# Side-chain swaps in a minibinder against a phage major capsid protein

The target is a phage major capsid protein from unclassified Caudoviricetes.

Target sequence (possibly a single domain): MEYNNIYEKIDAVYQKSIIKINTATTHSIVRPDILVISEDVWKELLDYHRRVGNILRTFKGIPISVLVNGTDVIKFANYKVEEW

Starting binder sequence: SLSAEEILERYLRDQIRLAKEFDEKGIDDDELFLKKLRELAKKYFSASSSKKNFVVFKGKNGGADPPKSEDLKEIIEVFAKNNKPFRDLLKAQ

A model of the two together, with the target as the first chain:
């Protein structure tokens, strides 16, 4: 299904990328560590965030890496960038 | 010398630090951010990057570490598919 905005498009990929853990006593989500998006997607996401009144360079708290020479790339990965 | 994997790791780290710096300082200039991002990509993905004297990421145990597992490979594949300078760097390995 087509999406109303770029956030919904990225969110659809996010939902396919998470791992849900459901036990008798625990309901948790294993979230991706990084989001790689192409420059065109990143510009659309920034425009979306500015329309809703915020400036965020993350997606749901997940760090974003921008692929400068790509087009229509949305990829979550389980690679934690070492920092701090 | 640095491998393509090590170069990509440094690019990812520095890009995330750049984004944090912009957020922390309240810098609201997307064109400047993108310009600096392109500069980072040029810095790391040039043919001479493996020979440059960067502050070398040696891994957590020091020295040259083996390549990261399957986790980084997915990112490498995305970058290789979509970024010619990075593809050329991989081929030079």

All structures and effects described here are computational predictions, assessed at the binding interface rather than measured.

## N82T and P85G

Binder N82, in helix 4, rests against target L67, while P85, in helix 5, grazes target N69. Swapping both is predicted to be strongly deleterious, so the starting design remains the running best. The variant cannot be placed reliably on the target. Branched threonine and flexible glycine may unsettle these helices.

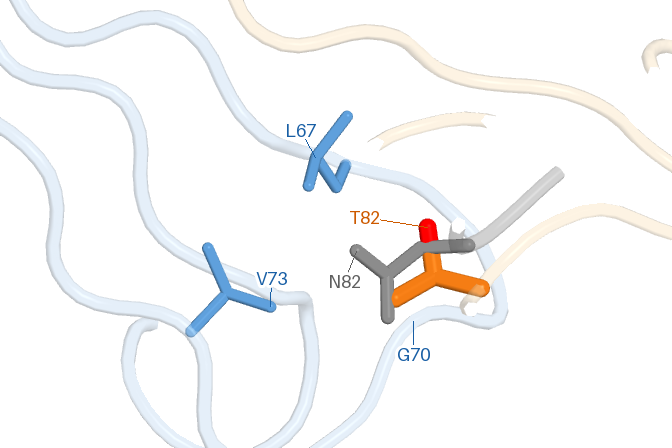
N82T near target L67, G70 and V73, with the old side chain gray, the new one orange and target residues blue. These views use one predicted model apiece and draw its polar contacts as dashes; the text follows the consensus of the predictions, so the two can differ.

## A19P, L72I and E74T

Binder A19, in helix 1, contacts target R57; L72 and E74, in helix 4, contact target Y79 and K75, respectively. The predicted effect is strongly deleterious, and the swaps are dropped. No dependable binding mode emerges. Helix disruption by proline is a plausible cause, though it is not tested alone.

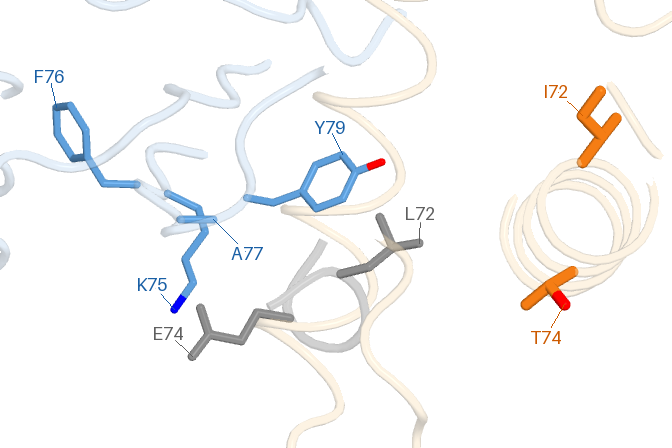
E74T and L72I, overlaid on the earlier design's pose, with target K75, F76, A77 and Y79.

## I16V and E74R

Binder I16, in helix 1, lies against target P63 and V81, and E74 against target K75. This variant is predicted to be highly deleterious and is discarded. Its placement is uncertain, but valine may underfill the hydrophobic contact, and arginine may repel the target lysine.

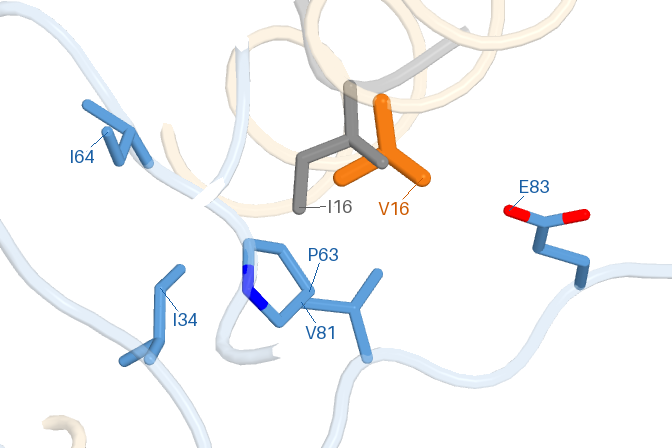
I16V with target I34, P63, I64 and V81.

## L34I and N82E

Binder L34, in helix 2, touches target E39 and W42, while N82 touches target L67. The pair is predicted to be deleterious, leaving the running best unchanged. I34 keeps both partners, E82 additionally reaches target V73, and E74 gains a salt bridge to target K75. These contacts do not explain the decline.

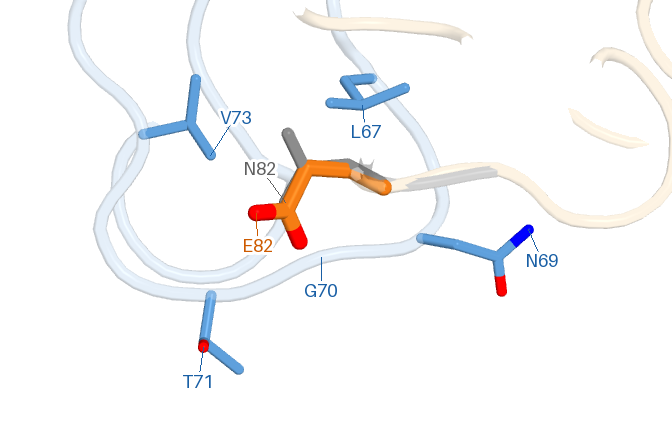
N82E with target L67, N69 and V73.

## F57N and F79L

Binder F57, in a loop, has no consistent partner; F79, in helix 4, meets target L67. The prediction is deleterious, and neither swap is kept. L79 retains its contact, and binder E74 and V78 gain others, but I27, I75 and N82 lose target R57, Y79 and L67, respectively. Smaller side chains may shift how the binder sits.

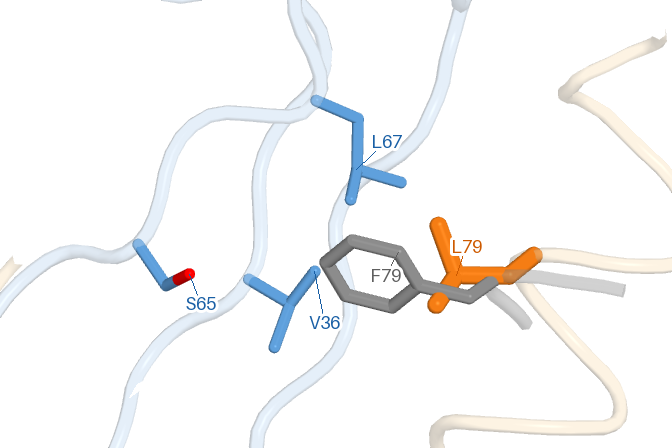
F79L with target V36, S65 and L67.

## F22Y and F33Y

Binder F22 (helix 1) and F33 (helix 2) both lean on target R57, and F33 also meets target W42. Together the swaps are predicted to be beneficial, giving a new running best. Y33 keeps both partners, Y22 only brushes target R57, and Q15 loses its packing against target V66. The hydroxyls may suit the polar surroundings of the arginine, although no new contact accounts for the gain.

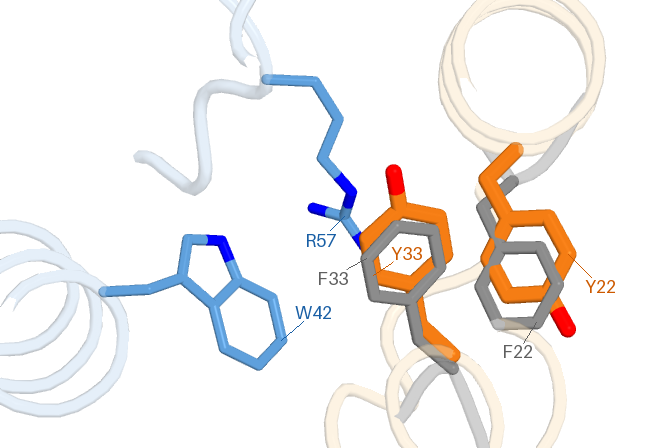
F33Y and F22Y with target W42 and R57.

## Y33W and P67F

Binder Y33 sits against target W42 and R57, and P67, in helix 4, skims target Y79. A strongly deleterious effect is predicted, so the running best stands. Both new residues keep these contacts, but binder D30 loses its salt bridge to target R57. The larger indole may displace that arginine, or losing proline may alter helix 4.

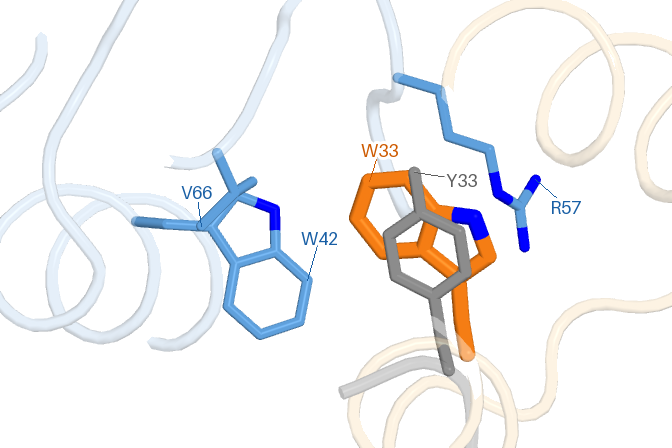
Y33W with target W42, R57 and V66.

## I16E and K58Y

Binder I16 contacts target P63 and V81, while loop residue K58 just reaches target W84. The variant is predicted to be severely deleterious and is set aside. No reliable complex is obtained. A charge on this nonpolar patch is probably costly, consistent with a need for isoleucine's hydrophobic bulk, though neither swap at position 16 is isolated.

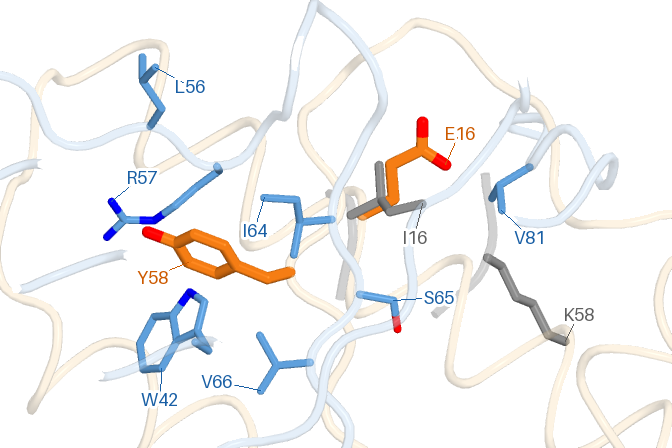
K58Y and I16E, overlaid on the earlier design's pose, with target residues including R57, I64 and V81.

## D71E and F79H

In helix 4, binder D71 touches target N78 and Y79, and F79 touches target L67. These swaps are predicted to be beneficial and enter the running best. Both new side chains make only marginal contact with those partners, while binder I75 picks up target V36. The helix may settle more favorably, but neither swap can be credited alone.

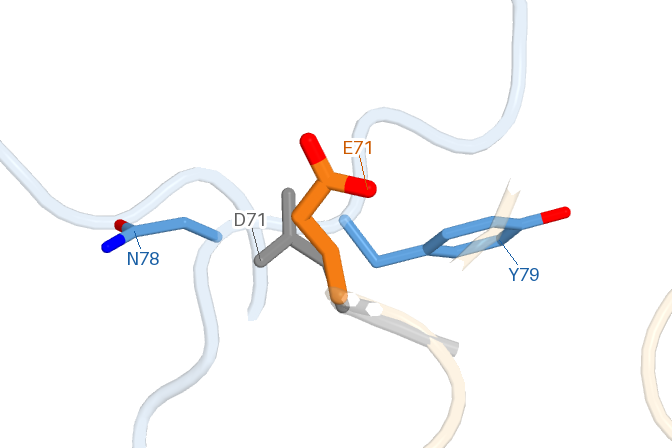
D71E with target N78 and Y79.

## R13M and D29N

Binder R13, in helix 1, lies along target V81 and W84; loop residue D29 grazes target R57. The predicted effect is neutral, and the swaps are not retained. M13 keeps both partners, whereas N29 has no persistent contact. Position 13 may therefore contribute through its long aliphatic portion more than its positive charge.

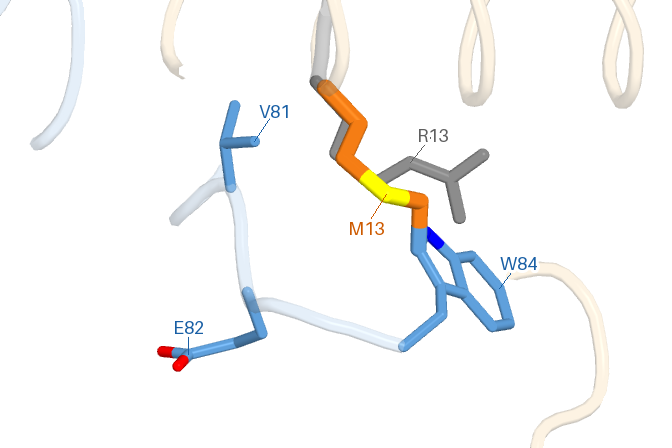
R13M with target V81, E82 and W84.

## L12N and H79W

Binder L12, in helix 1, rests on target Y79, and H79 lightly touches target L67. This combination is predicted to be deleterious and is dropped. N12 trades its packing for a hydrogen bond to target S65, W79 engages target L67, and binder N83 hydrogen-bonds to the backbone of target V68. These gains may not repay the lost hydrophobic contact, or tryptophan may be too bulky.

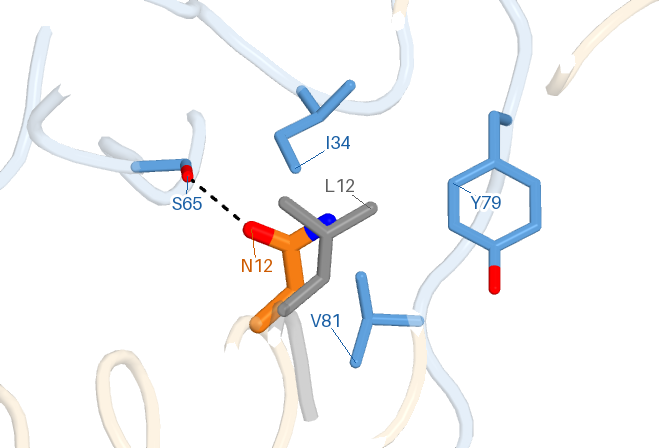
L12N with target I34, S65, Y79 and V81.

## K20R and R38K

Binder K20, in helix 1, has no regular partner; R38, in helix 2, forms a salt bridge with target E39 close to the like-charged target K43. The variant is predicted to be neutral, so the running best is unchanged. R20 stays unengaged. K38 keeps the bridge, avoids the like charge and touches target V68, while binder Y11 loses its hydrogen bond to the backbone of target V66. Gains and losses may cancel.

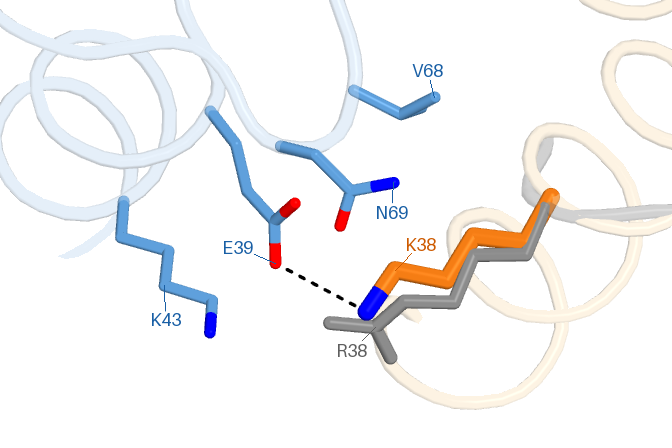
R38K with target E39, K43 and V68.

## E71D, V78I and H79F

In helix 4, binder E71 brushes target N78 and Y79, V78 contacts target K75, and H79 skims target L67. The trio is predicted to be deleterious and is not carried forward. D71 and I78 keep the same contacts, F79 meets target L67 more fully, and binder N82 loses target V73. Undoing the earlier D71E and F79H pair probably contributes to the decline.

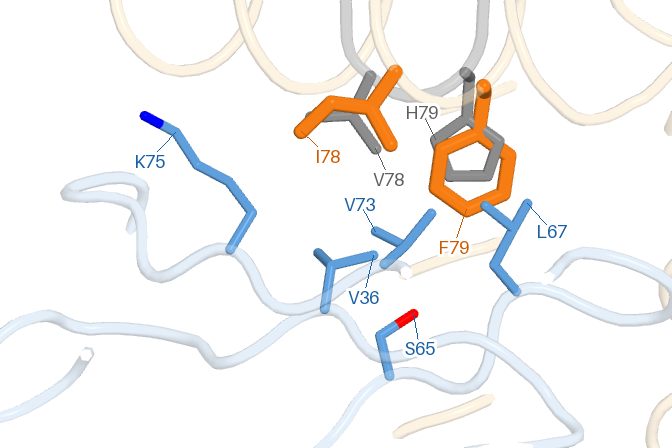
V78I and H79F with target V36, L67, V73 and K75.

## Q15E, V78I and H79F

Binder Q15, in helix 1, lies against target S65 and V66, hydrogen-bonding to the former and to the latter's backbone. Binder V78 contacts target K75, and H79 grazes target L67. The prediction is beneficial, and this variant becomes the running best.

E15 keeps both hydrogen bonds, and I78 and F79 both contact target L67. Binder E31 gains a salt bridge to target K43, and D30 shifts from target L46 toward W42 and the like-charged D47. Binder R38 loses its bridge and Y11 its hydrogen bond. Since the preceding variant shares V78I and H79F, the difference likely reflects glutamate at position 15, position 71 or both.

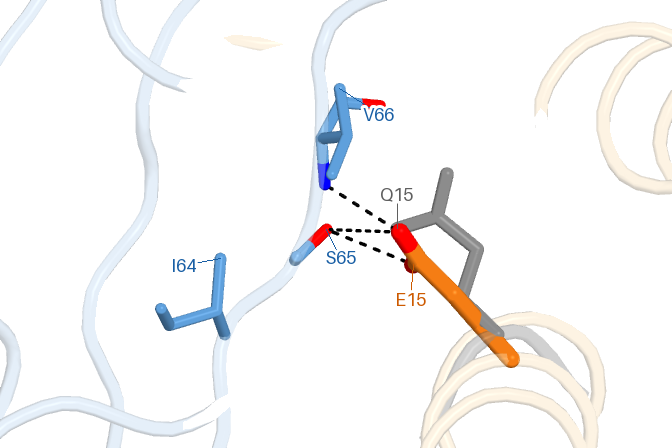
Q15E with target I64, S65 and V66.

## R10E and R13E

In helix 1, binder R10 has no lasting contact, and R13 now rests on target W84. Reversing both charges is predicted to be deleterious, and the arginines stay. E10 remains unengaged, while E13 takes over from binder E9 in hydrogen-bonding to target Y79. Nearby packing rearranges, with binder I16 losing target V81. Added negative charge may be unwelcome near target E82 and E83.

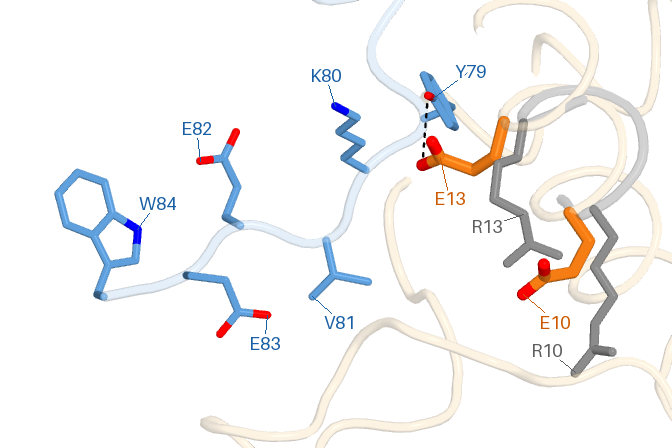
R13E and R10E with target Y79, V81, E82, E83 and W84.

## E15K and E74L

Binder E15 hydrogen-bonds to target S65 and the V66 backbone, and E74 forms a salt bridge with target K75. The swaps are predicted to be strongly deleterious and are discarded. K15 preserves the hydrogen bonds, but L74 disengages. Binder D28 also loses its bridge to target R50, although R38 regains one to target E39. Lost charge pairing may be responsible, and lysine at position 15 may add to the cost.

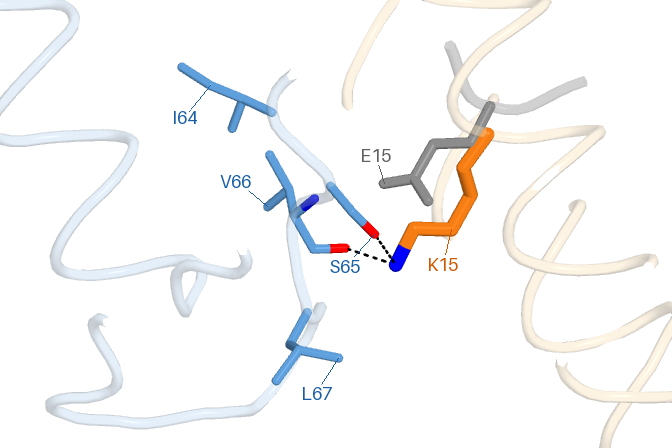
E15K with target I64, S65, V66 and L67.

## Final design and target preferences

The overall best carries Q15E, F22Y, F33Y, D71E and V78I, with position 79 back to phenylalanine. Together these swaps are predicted to be strongly beneficial relative to the start, and the interface is modelled with confidence.

Final binder sequence: SLSAEEILERYLRDEIRLAKEYDEKGIDDDELYLKKLRELAKKYFSASSSKKNFVVFKGKNGGADPPKSEELKEIIEIFAKNNKPFRDLLKAQ

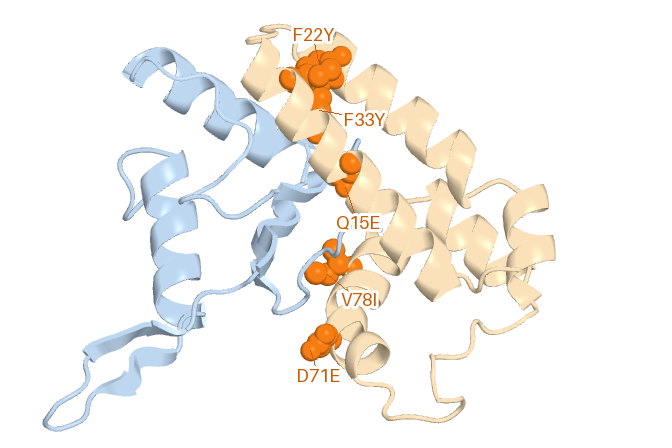
The final complex, with the target pale blue, the binder pale orange and side chains that differ from the start as orange spheres.

The predictions favor hydrophobic contacts from three binder helices. In helix 1, L12 and I16 cover target Y79, P63 and V81. In helix 2, Y33, L34 and L37 cover target W42, V66 and V68. In helix 4, L72 and I75 meet target Y79, while I78 and F79 meet target L67; histidine also appears acceptable at binder position 79.

Around these, the favored binder offers acidic partners to the target's basic residues: D23 for target R57, D28 and D30 for target R50, E31 for target K43, and E74 for target K75. It also places Y22 and Y33 beside target R57, E15 at the target's S65–V66 strand, and E71 by target N78 and Y79.

Because the swaps come in combinations, what to avoid is less certain. The predictions disfavor variants that put proline or glycine into helices, shrink or add polarity to binder L12 or I16, enlarge Y33 to tryptophan, make positions 10 and 13 acidic, or replace E74.